A tryptophan in a surface loop, next to an arginine and close to a phenylalanine, marked this site on a bacterial probable nicotinate-nucleotide adenylyltransferase. The binder was a nanobody, numbered sequentially along its chain rather than by an antibody scheme. Every structure and binding outcome here was predicted, and nothing was measured.

Target: MSRAVGVLGGAFNPPHLGHLLLAQAAIESLELDEIVLVPTGIAPHKRIDPEPGAKLRLEMVGRAVADEERMRASALEVDRDGPSFAYRTLELLADELPGSDLTFVMGADVAAGLRDWRRPERVLELARIAIAERPGLAHSDVDPVLAKLGARSGAAVVEMPALDVSSSMIRERIAKGRAVRWLVPDPVADLIAEHGLYGAGSPAAPAGARSSR

Starting nanobody: QVQLVESGGGLVQAGDSLRVSCAGSGFTFSIYAMGWFRQAPGKEREFVASIDYDGNIDYADSVRGRFTISRDNAESMMYLQMNSLKPEDTAVYYCAATRGPGEGYGYEEAYNYWGQGTQVTVSS

The nanobody's CDR3 lay against the target's F85, D116 and W117, while CDR2 reached N13, S167, S168 and R171. Each round edited the working design, the best so far, and was compared with it.

Round 1, G55->R + R99->E + E103->R, was predicted to bind worse. In CDR3, R99 had hydrogen-bonded to the backbone of target D109, and E103 had rested against target T40, S84 and F85. Reversing both charges may have cost those contacts, but the variant had no reliable pose to inspect.

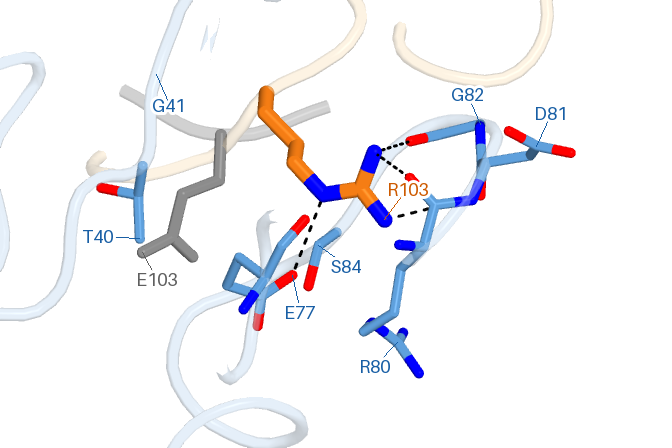
E103->R near target T40 and S84, with the old side chain gray, the new one orange and target residues blue. Dashes in these pictures mark polar contacts in a single prediction; the text goes by what most predictions agree on, which may be fewer bonds.

In round 2, P101->I + E103->D + Y113->G disfavored binding in the model and left the pose uncertain. CDR3's P101 had leaned on target W117, and Y113 had hydrogen-bonded to target D116. Replacing a rigid proline, shortening an acid and deleting a ring could each have loosened the loop.

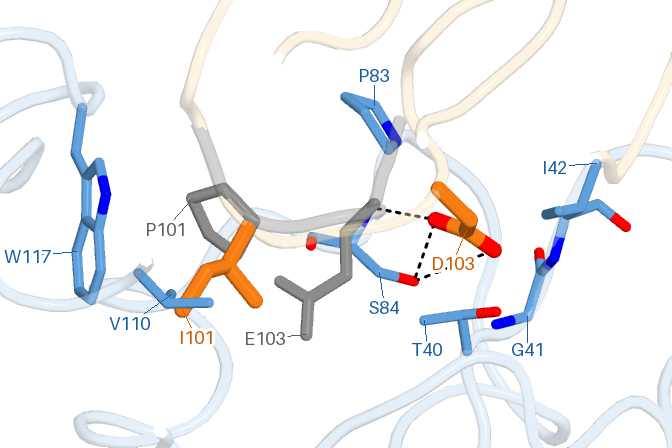
E103->D and P101->I with target T40, S84, V110 and W117.

Round 3's D54->S + E103->D greatly hindered predicted binding. In CDR2, D54 had sat against target S167 and hydrogen-bonded to the S168 backbone. Aspartate suits exposed backbone NH groups, and serine offers less reach and no charge, though no dependable pose emerged to test that explanation.

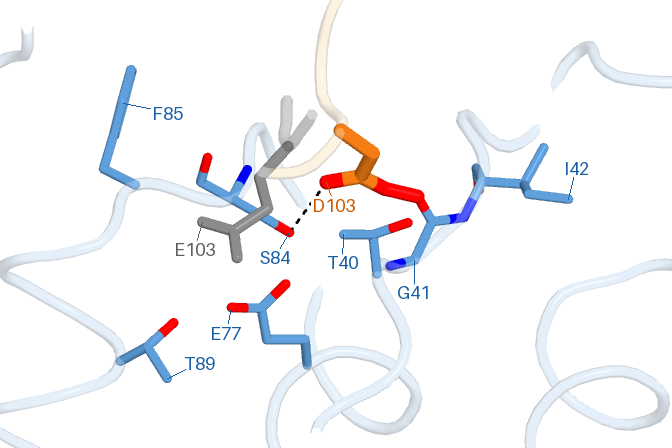
E103->D among target T40, S84 and F85.

Round 4, D54->N + G55->Q + A110->I, was predicted to bind far worse, with no settled placement. Asparagine kept D54's shape but dropped its charge near target R171. Alternatively, isoleucine may have crowded target F85, where the binder's small A110 had rested.

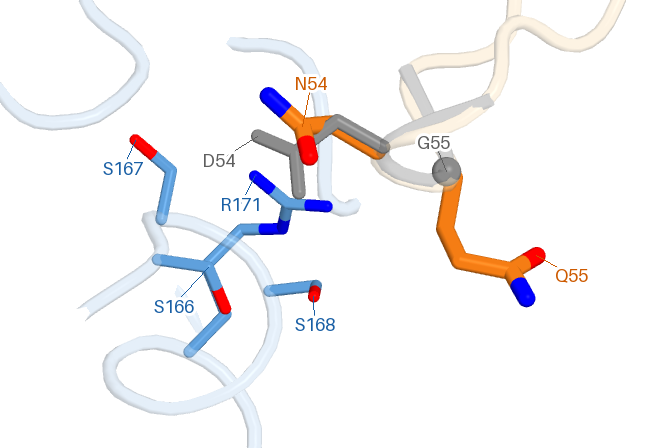
D54->N and G55->Q overlaid on the earlier pose, beside target S167, S168 and R171.

In round 5, Y32->F + D54->G strongly disfavored modelled binding, and the pose was unresolved. CDR1's Y32 had only grazed target D116, so I would suspect the loss of D54's side chain before the loss of that hydroxyl.

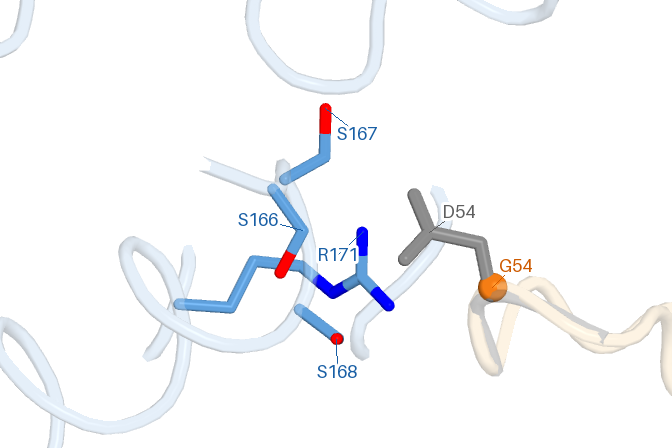
D54->G overlaid on the earlier pose, beside target S167 and S168.

Round 6's D54->S + Y113->S hurt predicted binding badly and gave no trustworthy complex. Both serines were probably too short to replace the original hydrogen bonds, to target S168 and D116 respectively.

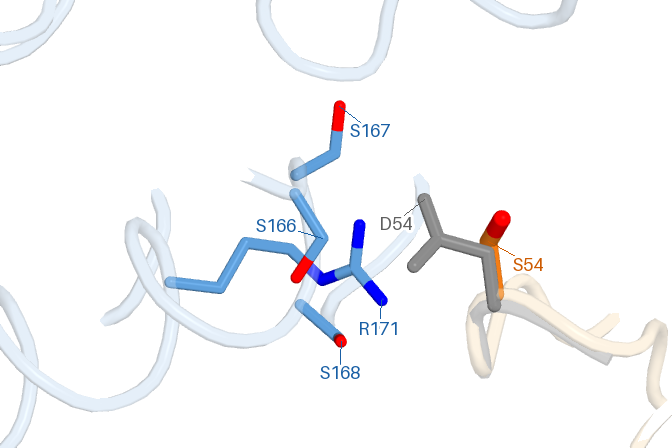
D54->S overlaid on the earlier pose, near target S166, S167 and S168.

Round 7, D54->Y + P101->S, was expected to bind far worse and could not be placed reliably. It put a bulky ring in the aspartate's polar niche and removed the proline from target W117, either of which could have been costly.

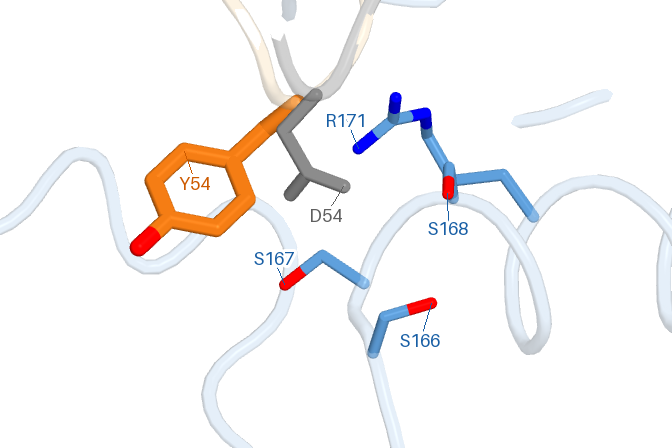
D54->Y overlaid on the earlier pose, near target S167 and R171.

In round 8, Y32->H + R99->W + Y105->A favored predicted binding and became the working design. W99 traded arginine's contacts around target D109 for packing against F85, W117 and R118, a plausible gain because a flat ring suits aromatic and guanidinium neighbors. H32 settled against target D116, while CDR3 position 105 had no consistent contact before or after. Binder G100 gained a backbone hydrogen bond to D116, although hydrogen bonds to target S168, R118 and D116 were lost from other residues. No edit could be credited alone.

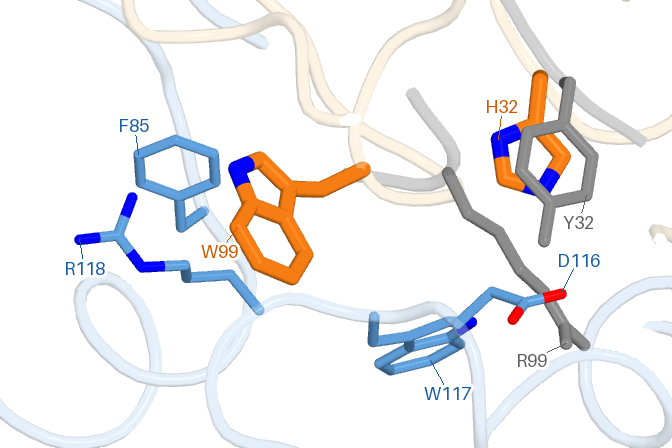
R99->W and Y32->H with target F85, D116, W117 and R118, the old binder overlaid on the new pose.

Round 9's W99->Y + Y113->W helped computed binding and was carried forward. Y99 kept the same three target partners, suggesting that a smaller ring sufficed. W113 packed against target D116 where tyrosine had hydrogen-bonded. The contacts did not explain the gain well: the G100 bond and one from D54 to target S167 vanished, and framework R64 approached the like-charged target R47.

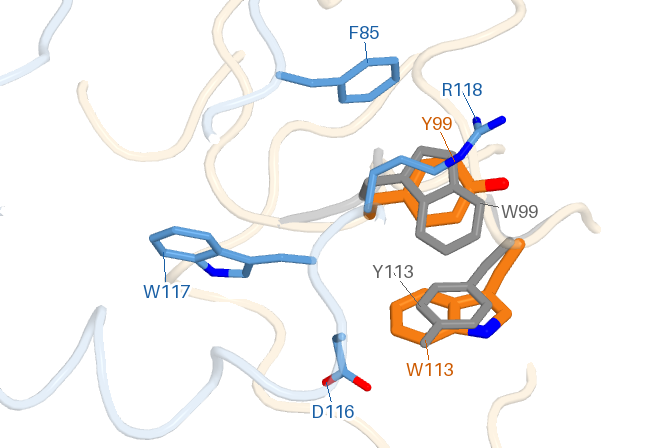
W99->Y and Y113->W beside target F85, D116, W117 and R118.

Round 10, Y99->D + P101->E, was predicted to bind far worse and lacked a credible pose. Two acids replaced the rings covering target F85, V110 and W117. Burying charge there, near target D116, was probably unfavorable.

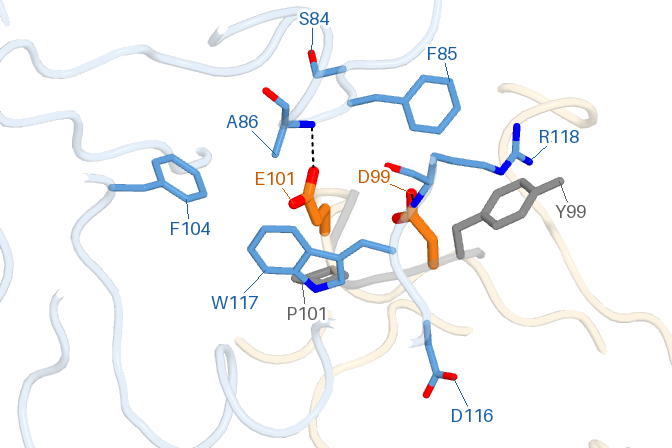
Y99->D and P101->E near target F85, W117 and R118.

In round 11, P101->A + A110->G strongly disfavored modelled binding, leaving the placement unclear. P101 had nestled against target V110 and W117, while binder A110 only brushed P83 and F85. Both edits removed nonpolar surface and probably made CDR3 floppier.

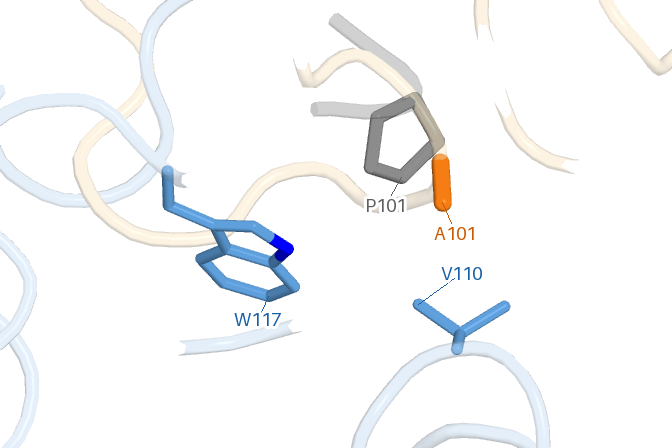
P101->A overlaid on the earlier pose, against target V110 and W117.

Round 12's I31->D + G106->R greatly hindered predicted binding, again without a usable pose. CDR1's I31 had skimmed target D109, so an acid there may have been repelled. CDR3's G106 had no lasting contact, but glycine may have permitted a necessary backbone turn.

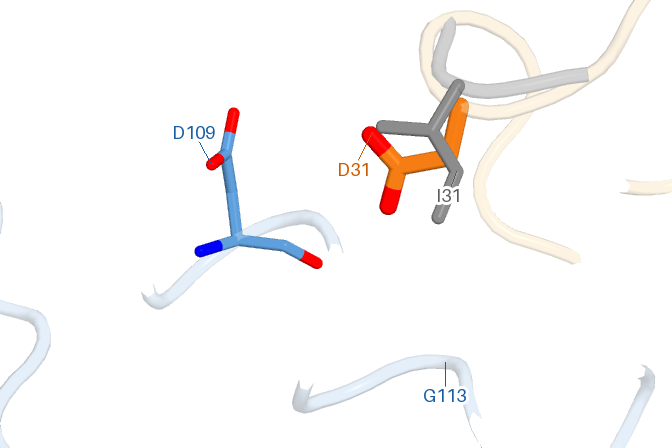
I31->D overlaid on the earlier pose, near target D109 and G113.

Round 13, N56->R + N112->E, was expected to bind far worse, and its pose was indeterminate. CDR2's N56 had hydrogen-bonded to target N13 and R171, while CDR3's N112 lay just within reach of target D116. Each edit plausibly brought like charges together.

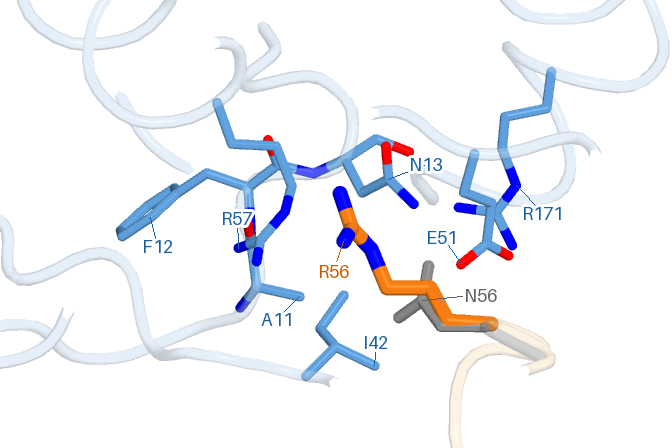
N56->R overlaid on the earlier pose, near target N13, R57 and R171.

In round 14, A105->S + Y107->K + A110->M strongly disfavored predicted binding. CDR3's Y107 had lain against target P44, G82 and P83 and hydrogen-bonded to the G82 backbone, whereas lysine merely grazed G82. S105 stayed out of steady contact. M110 packed against target P83, S84 and F85, and some hydrogen bonds returned elsewhere, apparently too little to offset the lost ring.

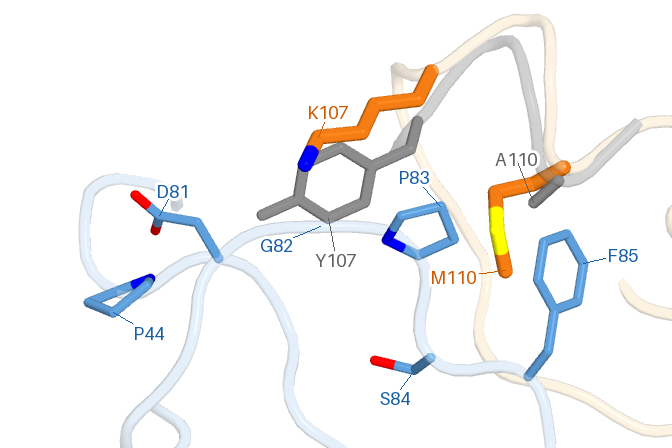
Y107->K and A110->M along target P44, G82, P83 and F85.

Round 15's N56->F + E103->L + Y107->F hindered computed binding. F56 and L103 both packed against target I42, but N56's hydrogen bonds and E103's contact with target T40 were gone. F107 kept tyrosine's packing without its bond to target G82. Extra hydrophobic contact seemed a poor trade for these polar interactions.

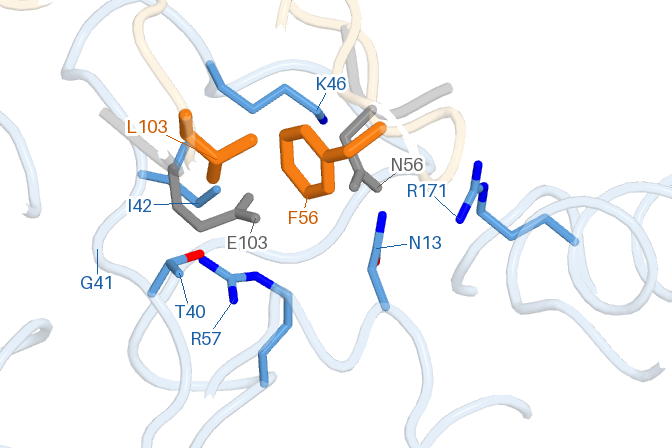
N56->F and E103->L around target N13, T40, I42 and R171.

Round 16, I57->T + A105->G + Y107->F, was predicted to bind far worse, with no convincing pose. CDR2's I57 had made only slight contact with target I48. Losing Y107's hydroxyl and loosening CDR3 with another glycine were plausible causes, but could not be separated.

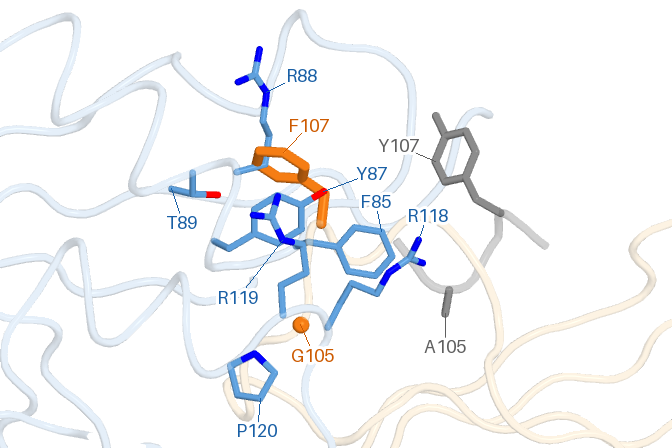
Y107->F and A105->G overlaid on the earlier pose, with target F85, Y87 and R118.

In round 17, G55->R + D58->L favored modelled binding and became the working design. In CDR2, D58 had hardly reached target A43 and H45, while leucine packed against I42 and A43, a sensible nonpolar match. R55 hydrogen-bonded to target R171 through its backbone, and D54 regained its bonds to S167 and S168. G55->R had also appeared in round 1, so that setback may have come from the accompanying charge reversals.

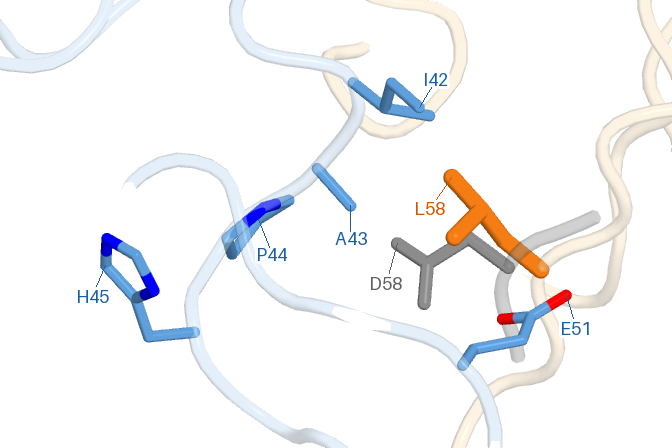
D58->L beside target I42, A43 and H45.

Round 18's D54->E + G100->K hurt predicted binding badly. Glutamate kept only a backbone bond to target R171, losing the salt bridge and the S167 and S168 contacts, so charge alone seemed insufficient. K100 leaned on target W117 in place of glycine's backbone bond to D116. The pose shifted, and binder Y99 came away from F85 and R118.

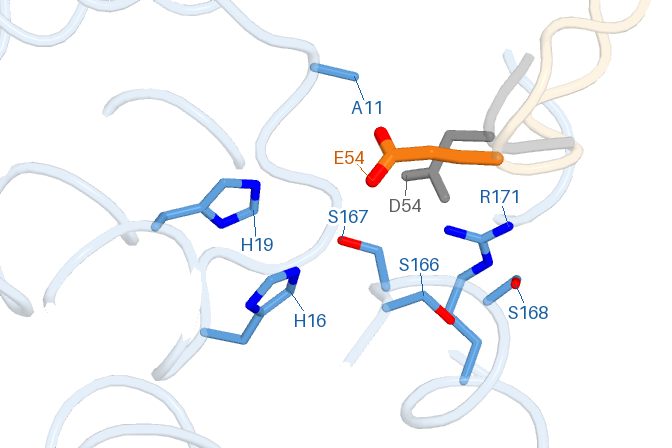
D54->E near target S167, S168 and R171.

The best design was round 17's, carrying Y32->H + G55->R + D58->L + R99->Y + Y105->A + Y113->W. It had a confidently modelled interface and was predicted to bind far better than the start.

Final nanobody: QVQLVESGGGLVQAGDSLRVSCAGSGFTFSIHAMGWFRQAPGKEREFVASIDYDRNILYADSVRGRFTISRDNAESMMYLQMNSLKPEDTAVYYCAATYGPGEGAGYEEAYNWWGQGTQVTVSS

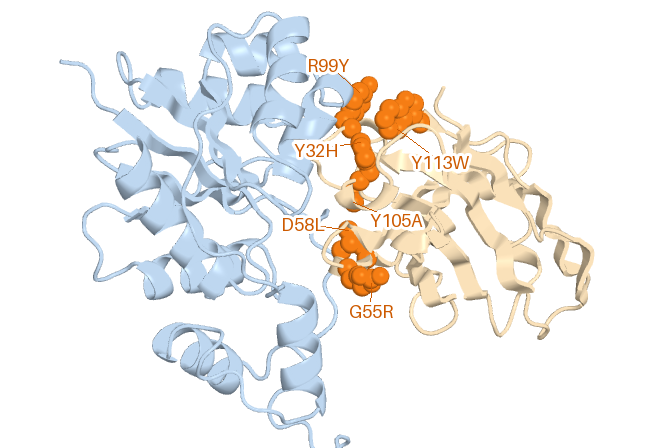
The final complex, target pale blue and nanobody pale orange, with changed side chains as orange spheres.

For this target, the predictions favored an aromatic ring at binder position 99 against F85, W117 and R118, with G100 bonding to the D116 backbone, P101 against V110 and W117, and a large ring at 113 against D116. They also favored tyrosine at 107, its ring on target P44 and P83 and its hydroxyl available to D81 and G82. In CDR2 they favored aspartate at 54 for target S167, S168 and R171, asparagine at 56 for N13 and R171, and leucine at 58 for I42 and A43.

Predicted binding fell in every variant that replaced binder D54, N56, P101, E103 or Y107, and in those that put acids at 31, 99 or 112 or a tiny residue at 113. I would avoid those changes, bearing in mind that all came with other edits, so the case for any single position is an inference.